# A nanobody against a DUF4087 domain-containing protein

The surface this nanobody covers is a patch of strands and flanking loops on a DUF4087 domain-containing protein from Alphaproteobacteria. The strands present tryptophan, valine and leucine side chains beside a glutamate, while the loops add proline and polar residues.

Target sequence: MPGLSILFFLLASPLETRCGWLDNPSPANWWLTDRDGEWVLMLQGAHDRNGFIDAPWDTGAGDWVETNGSYGYGCGCFIGSVDPATGWATSVIRVQPLPLAQCRQDPALPPR

Starting nanobody: EVQLVESGGGLVQAGGSLRLSCVASGIGADLDFMAWYRQPPGNERDWVATIAKAITVYADSVKGRFTVSRDNAKNTLYLQMNSLEPEDTATYYCWDMKKNIWGQGTLVTVSS

The two are predicted to dock like this:
């Protein structure tokens, strides 16, 4: 049933939660590093509209490590979807900052 | 430790072309998130272009004239600069965005 398989792929595109290192090393450049690699949320000069700019960030303390003036990294999740072929987040619905310890204690993430 | 070395700068007349190289070496070198910056004489470093995963983005002032590429087998990032203008005169730096490592730069002088 090839047509049924195609329809099933279209219907099986649920929102994902991806958690890891939330990087902002310079203005308008954001990505998240999880166990699967890096997922680009925003690049300076790109016109893609995946919702990241307008996505709500959950309230609560997220720690931040400054590595380039005020830019740097923290720990967090985003809820959305990705394109593995490009490494781009194709939708970002929500961002959840997390304490650094959650990423530092996760053995699936690169150490920081 | 990772090191970045730029080369390919020089003196060129307006309308000319140059190709810059940035060779990455050392344990852990990769080119997944790299940028080109330039510092005109007496001015701040300005962003030129970024390559992140499969995506490239450019500053408006260089779009259509400059092209970033990489050769992962050679650990080399390239900046092809065409239709050069005197305003492109600067020291050009590559930047490893993940590791916050800069090269020493290569000077490009564009004469009238």
């Amino acid at each position: 049933m090839p047509g049924l398989s195609i329809l099933f792929f279209l219907l099986a595109s649920p929102l994902e939660t991806r958690c890891g290192w939330l990087d902002n090393p310079s203005p308008a450049n954001w990505w998240l590093t999880d166990r699967d690699g890096e997922w680009v949320l925003m690049l300076q000069g790109a016109h893609d509209r995946n919702g990241f700019i307008d996505a709500p960030w959950d309230t609560g303390a997220g720690d931040w490590v400054e590595t380039n003036g005020s830019y740097g990294y923290g720990c967090g999740c985003f809820i959305g979807s990705v394109d593995p072929a490009t490494g781009w987040a194709t939708s970002v619905i929500r961002v959840q900052p997390l304490p650094l310890a959650q990423c530092r204690q996760d053995p699936a993430l690169p150490p920081r | 430790e990772v090191q970045l070395v730029e080369s390919g700068g020089g003196l060129v007349q307006a309308g000319g072309s140059l190709r810059l190289s940035c060779v990455a070496s050392g344990i852990g070198a990769d080119l997944d998130f790299m940028a080109w910056y330039r510092q005109p004489p007496g001015n701040e470093r300005d962003w030129v272009a970024t390559i992140a995963k499969a995506i490239t983005v450019y500053a408006d002032s260089v779009k259509g004239r400059f092209t970033v590429s990489r050769d992962n087998a050679k650990n080399t990032l390239y900046l092809q600069m065409n239709s050069l203008e005197p305003e492109d005169t600067a020291t050009y730096y590559c930047w490893d965005m993940k590791k916050n490592i800069w090269g020493q730069g290569t000077l490009v002088t564009v004469s009238s």

Every complex described here is a computed model, and every outcome is a prediction from those models, not a measurement. Numbering runs sequentially along each chain, without an antibody scheme. Each variant mutates the incumbent, the best binder so far.

## CDR1 and CDR3 around target Trp31

The first mutation, p.Phe33Tyr, adds a hydroxyl to a CDR1 ring resting on target Trp31, Glu38 and Val40. It is predicted to weaken binding greatly. The tyrosine hydrogen-bonds to target Glu38 but leaves Trp31, and binder Lys53 loses its salt bridge to that glutamate. The hydroxyl may be competing for the carboxylate.

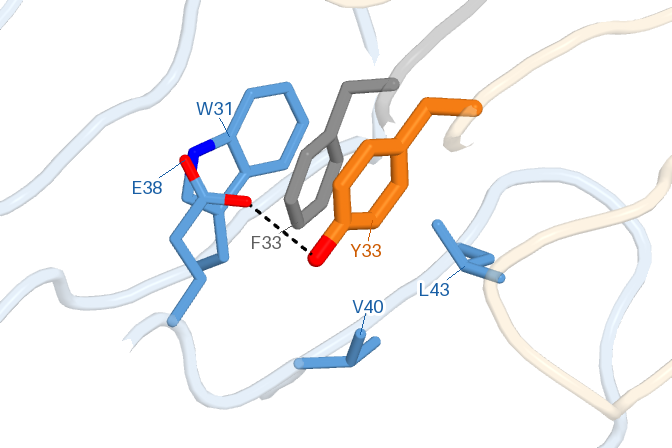
Binder p.Phe33Tyr, with the old side chain gray, the new one orange, and target Trp31, Glu38, Val40 and Leu43 blue. In every panel, a dashed line is a polar contact in that particular model; the discussion ignores those that don't recur across predictions.

In CDR3, p.Met97Tyr replaces a methionine lying against target Pro25, Asn29 and Trp31. This variant is expected to be a much weaker binder. It has no reliable modeled placement, perhaps because a rigid ring cannot fit where the flexible methionine does.

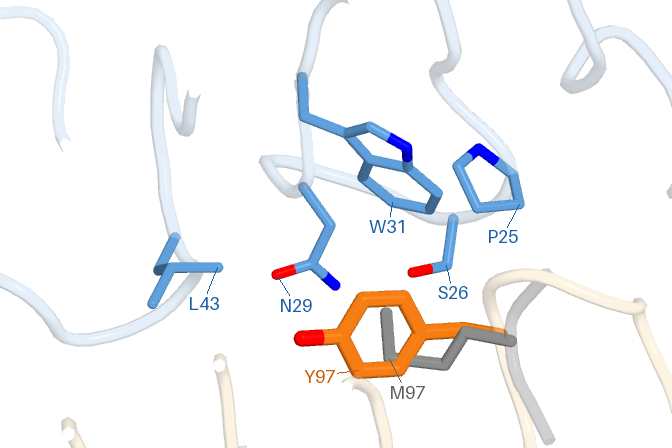
Binder p.Met97Tyr beside target Pro25, Asn29 and Trp31.

Further along CDR3, p.Asn100Val removes an amide that hydrogen-bonds to the backbone of target Thr67. The change is predicted to be beneficial and joins the incumbent. Valine rests against that threonine, and binder Trp47 gains contact with target Gly45. An exposed hydrogen bond competes with water, so the original one may be worth little.

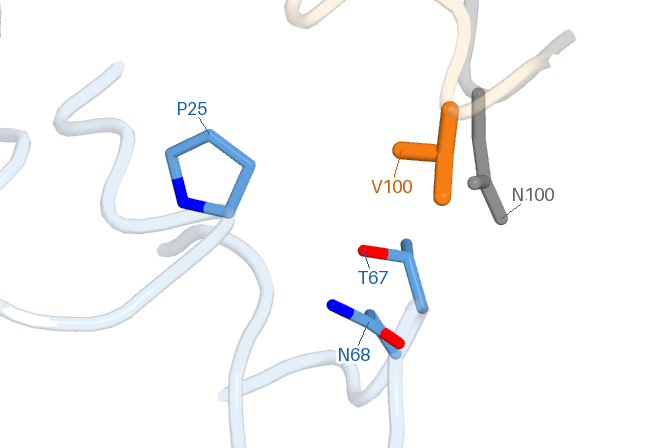
Binder p.Asn100Val near target Pro25, Thr67 and Asn68.

Next, p.Met97Leu alters the methionine, which now touches target Asn29 and Trp31. The variant is predicted to bind worse. Leucine keeps both contacts, but binder Lys98 comes away from target Trp31, suggesting that the branched side chain disturbs its neighbor.

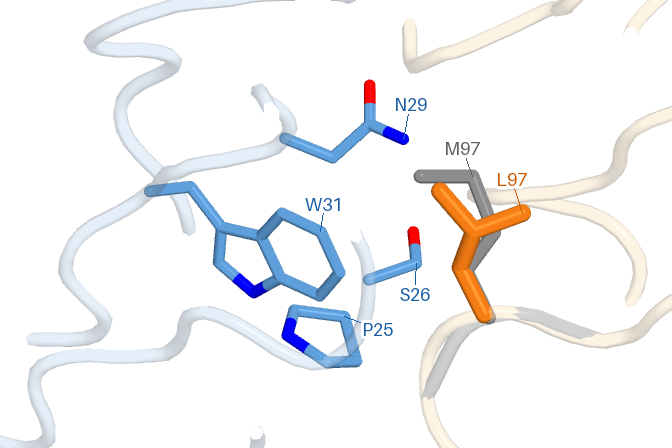
Binder p.Met97Leu with target Pro25, Ser26, Asn29 and Trp31.

On the Val100 background, p.Phe33Tyr again changes the ring that sits on target Trp31, Glu38 and Val40. It is predicted to be strongly deleterious. This time the target contact lost is Val40, but tyrosine again bonds to Glu38 while binder Lys53 loses its salt bridge. That recurrence supports the idea of competition.

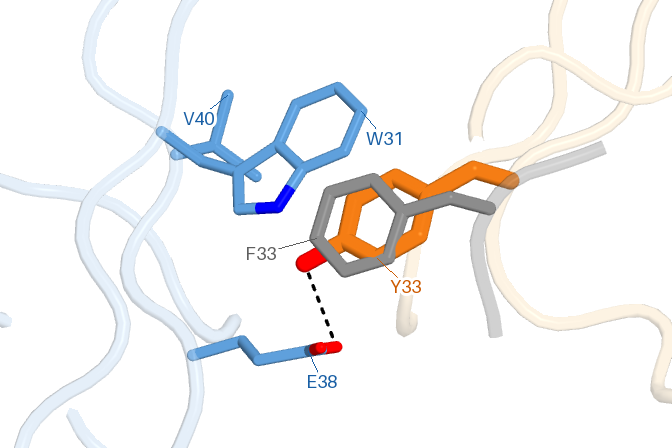
Binder p.Phe33Tyr against target Trp31, Glu38 and Val40.

## The lysines facing target Glu38

Binder Lys98 in CDR3 leans on target Trp31 and forms a salt bridge with Glu38. Making it aromatic with p.Lys98Trp is predicted to destabilize the complex. The indole touches target Trp31 and Arg112, but this packing apparently cannot repay the lost charge pair.

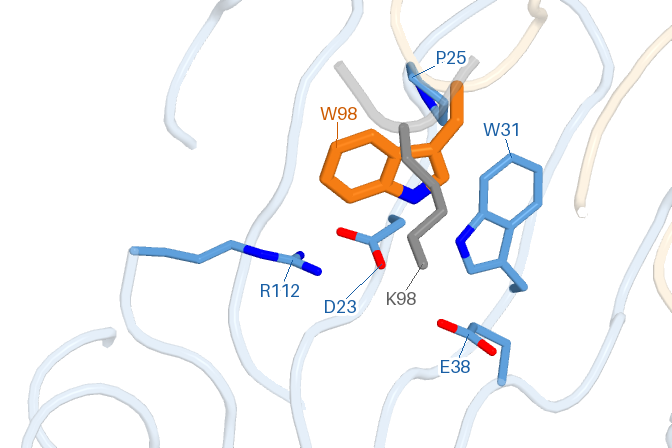
Binder p.Lys98Trp among target Trp31, Glu38 and Arg112.

With p.Lys98His, a smaller, polar ring takes the lysine's place by target Trp31 and Glu38. Binding is predicted to weaken sharply. Histidine still touches the tryptophan and hydrogen-bonds to the glutamate, but it is mostly uncharged at neutral pH. Both replacements point to a need for positive charge here.

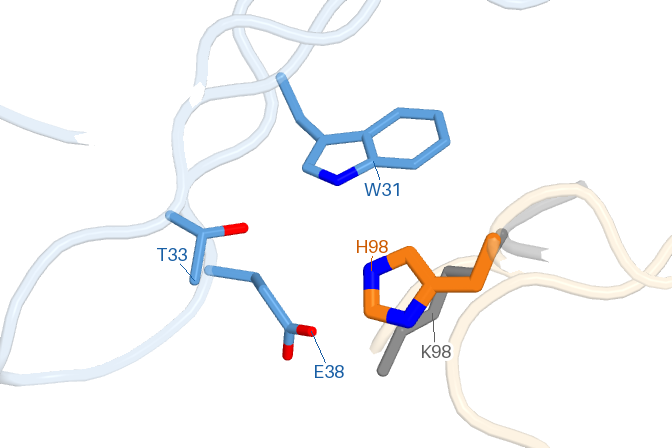
Binder p.Lys98His with target Trp31, Thr33 and Glu38.

In CDR2, p.Lys53Arg changes a lysine that engages target Glu38 through a salt bridge and a hydrogen bond to its backbone. It is predicted to strengthen binding and is carried forward. Arginine keeps only the backbone bond in this model, so the contacts do not explain the gain.

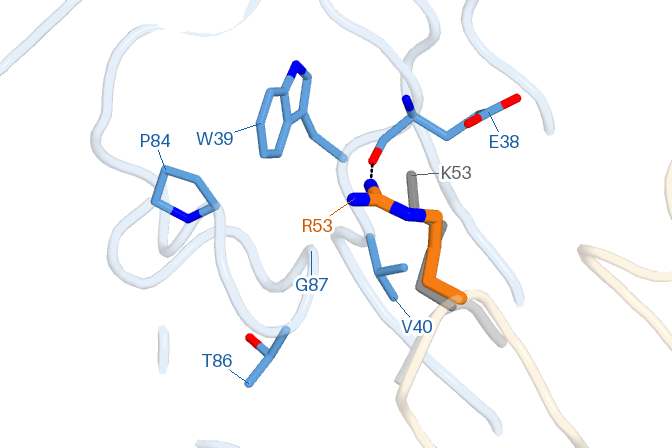
Binder p.Lys53Arg near target Glu38, Trp39, Thr86 and Gly87.

## CDR2 and the surface around target Trp88

One variant combines p.Asp32Asn, p.Ile55Arg and p.Met97Leu. Binder Asp32 sits near the like charge of target Glu38, the isoleucine covers target Val40, Leu43 and Trp88, and the methionine meets target Asn29 and Trp31. The combination is predicted to bind worse. Asn32 only grazes the glutamate, Arg55 pairs with target Asp48 and lies on Thr86 and Trp88, and Leu97 keeps the methionine's contacts. The leucine, unfavorable alone, is a plausible but unproven cause.

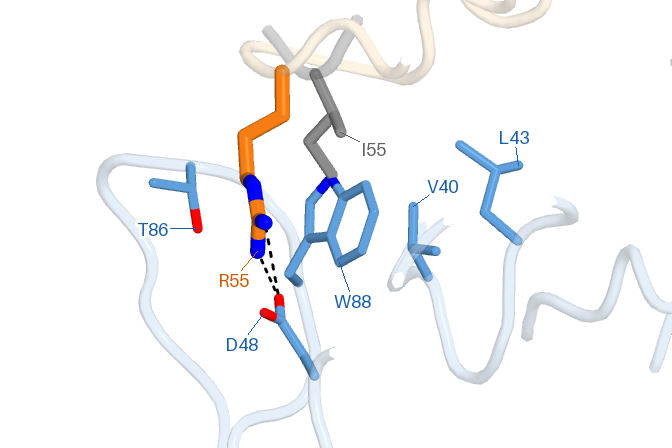
Binder p.Ile55Arg with target Asp48, Thr86 and Trp88.

Another groups p.Gly28Asn, p.Ile55Arg and p.Val100Asp. The CDR1 glycine has no steady partner, the isoleucine lies on target Val40, Leu43 and Trp88, and the valine touches target Thr67 and Asn68. Together the mutations are predicted to stabilize the complex, and all three enter the incumbent.

Binder Asn28 stays free of the target, while Arg55 again reaches target Asp48, Thr86 and Trp88. Binder Asp100 touches target Ser26 and hydrogen-bonds to Asn68. Hydrogen bonds also form from binder Tyr37 to target Gln44 and between the backbone of binder Ala52 and target Trp88. These polar pairings may help, though this variant cannot apportion the credit.

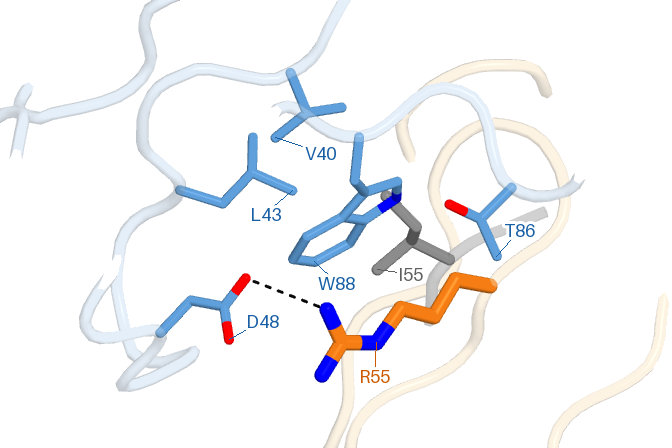
Binder p.Ile55Arg amid target Val40, Leu43, Asp48, Thr86 and Trp88.

The reversion p.Arg55Ile removes only the arginine, which bridges to target Asp48 and rests on Thr86 and Trp88. The result is expected to be a far weaker binder. Isoleucine returns to target Val40, Leu43 and Trp88, and the new hydrogen bonds of binder Tyr37 and Ala52 disappear. Position 55 therefore matters in this background, whether through charge or through how it seats CDR2.

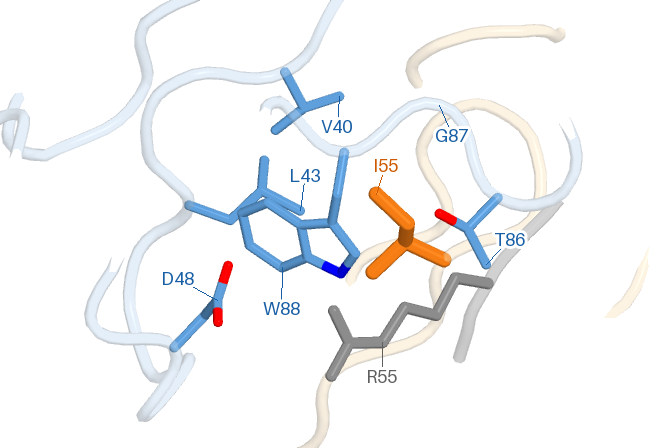
Binder p.Arg55Ile with target Val40, Leu43, Asp48 and Trp88.

The set p.Phe33Tyr, p.Arg55Trp and p.Val57Leu changes the ring on target Trp31, Glu38 and Val40, the arginine paired with target Asp48, and a valine on target Ala46 and Trp88. It is predicted to destabilize the complex severely. The nanobody shifts, with Tyr33 bonding to target Glu38, the new tryptophan covering target Glu38, Val40 and Leu43, and the leucine meeting target Thr86 and Trp88. Added CDR2 bulk may compound the tyrosine's earlier problem.

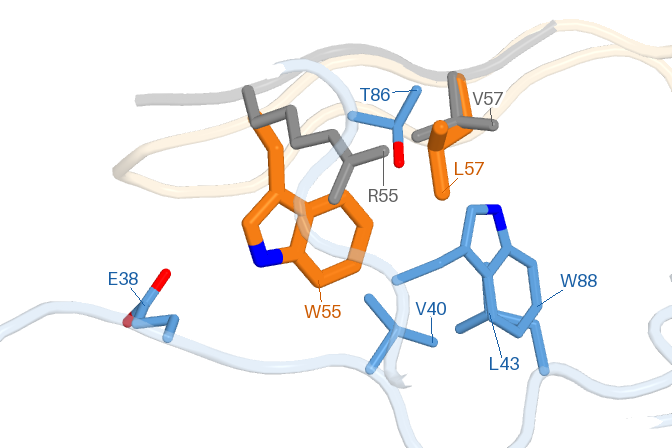
Binder p.Arg55Trp and p.Val57Leu near target Val40, Leu43 and Trp88, with the old binder laid onto the new pose.

Next come p.Phe33Ile, p.Arg53Gln and p.Ala54Leu. The phenylalanine occupies its usual patch, the arginine now has both a salt bridge and a backbone bond with target Glu38, and the alanine pairs backbone to backbone with target Thr86. The variant is predicted to bind much worse. No dependable arrangement emerges, so lost aromatic packing, lost charge and crowding all remain possible causes.

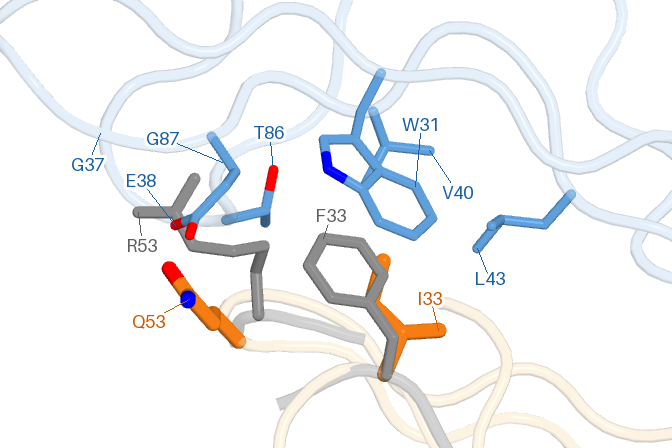
Binder p.Arg53Gln and p.Phe33Ile laid onto the earlier pose, beside target Trp31, Glu38 and Val40.

The mutations p.Asn28Thr, p.Arg55Leu and p.Met97Leu replace a noncontacting asparagine, the arginine at target Asp48, and a methionine now touching target Asn29 and Leu43, its backbone bonded to Ser26. The set is predicted to be neutral, and the incumbent stays. Binder Thr28 finds no steady partner, and Leu97 retains target Ser26 and Asn29. Binder Leu55 gives up the salt bridge but holds target Thr86 and Trp88. That placement may matter more than the charge, although the accompanying mutations blur the comparison.

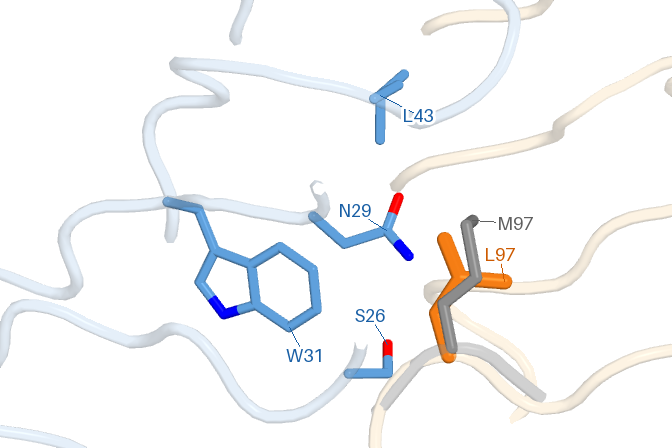
Binder p.Met97Leu beside target Ser26, Asn29, Trp31 and Leu43.

## Binder Ala52 and its surroundings

The trio p.Ala52Tyr, p.Lys98Trp and p.Asp100Gly alters an alanine nestled against target Trp88, the lysine on target Trp31 and Glu38, and the aspartate at target Ser26 and Asn68. It is predicted to be highly deleterious. The binder repositions, putting the tyrosine on target Val40 and Gly87 and the tryptophan on target Trp31 and Glu38, while the glycine makes no lasting contact. Extra bulk and lost polar interactions probably both contribute.

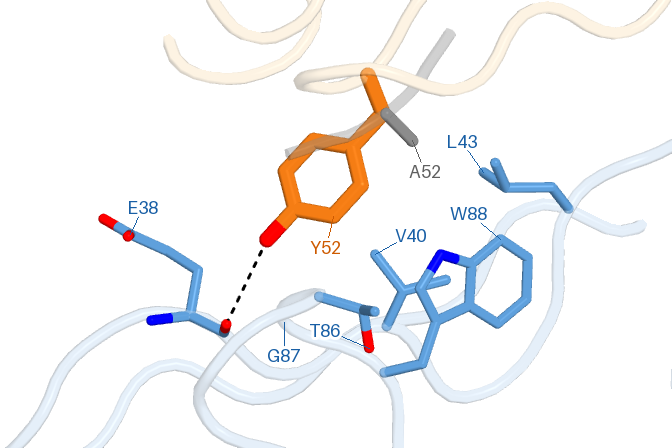
Binder p.Ala52Tyr near target Val40, Gly87 and Trp88.

With p.Asp32Tyr, p.Thr50Phe and p.Ala52Glu, the residues replaced are the aspartate near target Glu38, a threonine just brushing target Leu43 and Gln44, and the alanine on target Trp88. Binding is predicted to weaken greatly. The modeled position is too uncertain to read contacts from. All three side chains grow, so crowding is plausible.

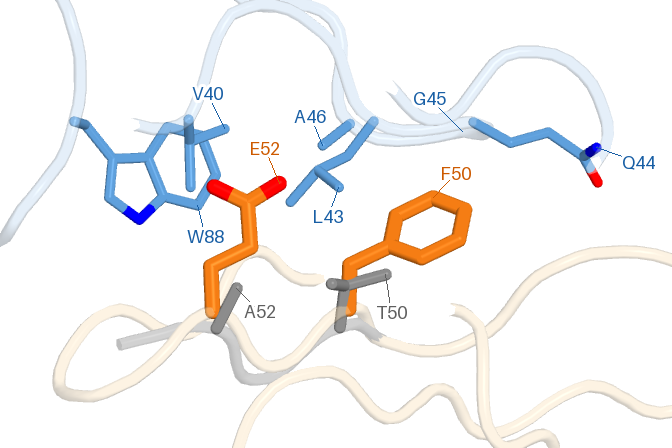
Binder p.Ala52Glu and p.Thr50Phe laid onto the earlier pose, by target Leu43, Gln44 and Trp88.

On its own, p.Ala52Arg lengthens the residue that touches target Trp88 and bonds to it through the binder backbone. This is expected to give a much weaker binder. Arginine forms a salt bridge with target Glu38 and bonds to its backbone, but the nanobody moves and binder Arg53 loses its own bond to that backbone. The new interaction seems to displace an existing one.

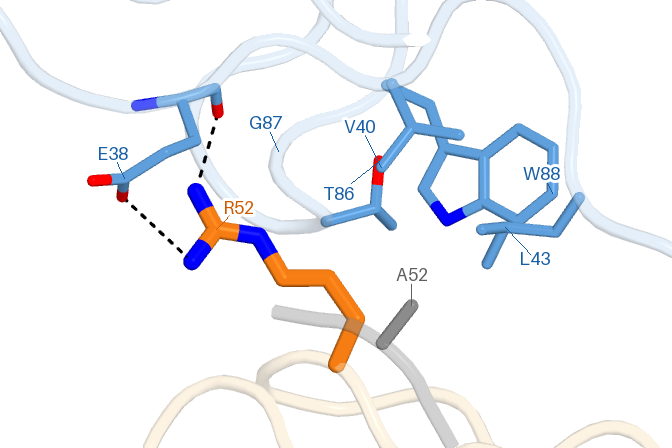
Binder p.Ala52Arg with target Glu38, Val40 and Trp88.

The mutation p.Ala52Trp puts a large, uncharged ring at the same site beside target Trp88. It is predicted to bind far worse. The indole lands on target Trp31, Glu38 and Val40, the patch used by binder Phe33, which loses touch with the valine. Since charged and aromatic replacements both fare badly, size is the likely constraint.

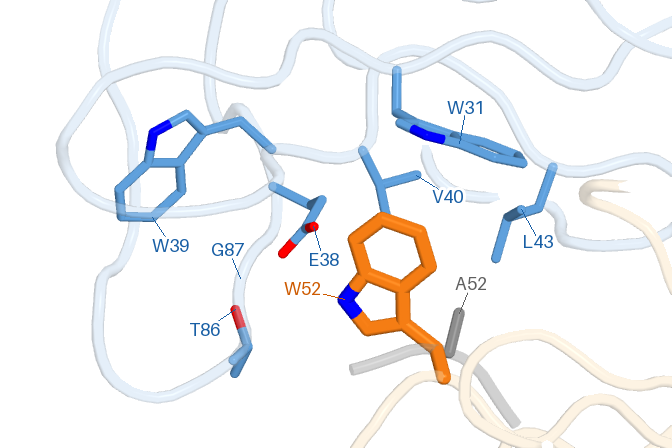
Binder p.Ala52Trp against target Trp31, Glu38 and Val40.

## The base of CDR3

Binder Trp95 rests on target Gln44 in the incumbent, and p.Trp95Leu shrinks it. The mutation is predicted to destabilize the complex substantially. Leucine makes no steady contact, binder Arg55 leaves target Thr86, and binder Met97 loses its backbone bond to target Ser26. The indole probably spans a gap and supports the surrounding interface.

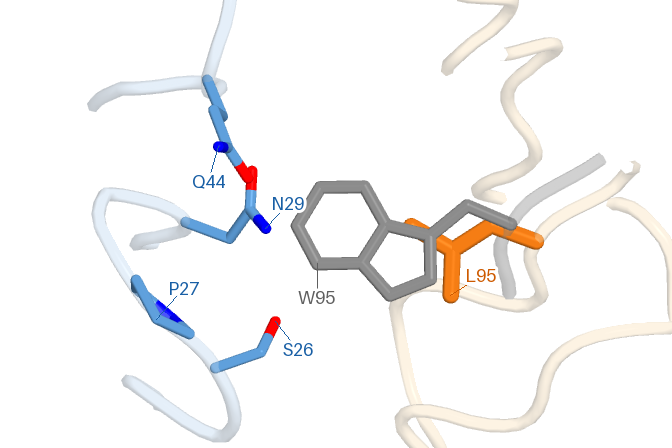
Binder p.Trp95Leu near target Ser26, Pro27, Asn29 and Gln44.

## The interface as a whole

The best design overall carries p.Gly28Asn, p.Lys53Arg, p.Ile55Arg and p.Asn100Asp, the last reached by way of valine. It is predicted to bind far better than the starting nanobody, and its interface is modeled with confidence.

Final nanobody: EVQLVESGGGLVQAGGSLRLSCVASGINADLDFMAWYRQPPGNERDWVATIARARTVYADSVKGRFTVSRDNAKNTLYLQMNSLEPEDTATYYCWDMKKDIWGQGTLVTVSS

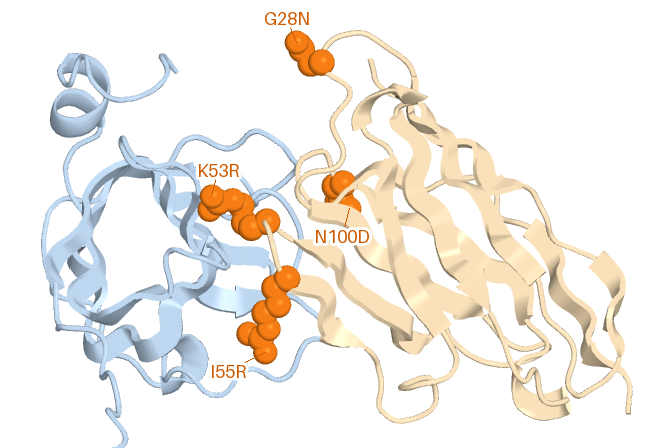
The final complex, with the target pale blue, the binder pale orange, and side chains that differ from the start as orange spheres.

The predictions favor a binder that places Phe33 on target Trp31, Glu38 and Val40 and flanks that glutamate with positive side chains, arginine at 53 and lysine at 98. In CDR2 they favor a small residue at 52, with the backbones of binder Ala52 and Ala54 bonding to target Trp88 and Thr86, respectively. Binder position 55 suits a side chain that lies on those same target residues. Arginine does so while reaching target Asp48, though leucine is tolerated in one combination.

In CDR3, the models prefer a large tryptophan at 95 and a flexible methionine at 97. Position 100 appears more permissive, accepting valine or, alongside other mutations, aspartate. They disfavor a hydroxyl on the ring at 33, bulk at 52, a return to isoleucine at 55, and aromatic side chains at 97 or 98. Around target Glu38 especially, they argue against adding a polar contact that costs an existing one.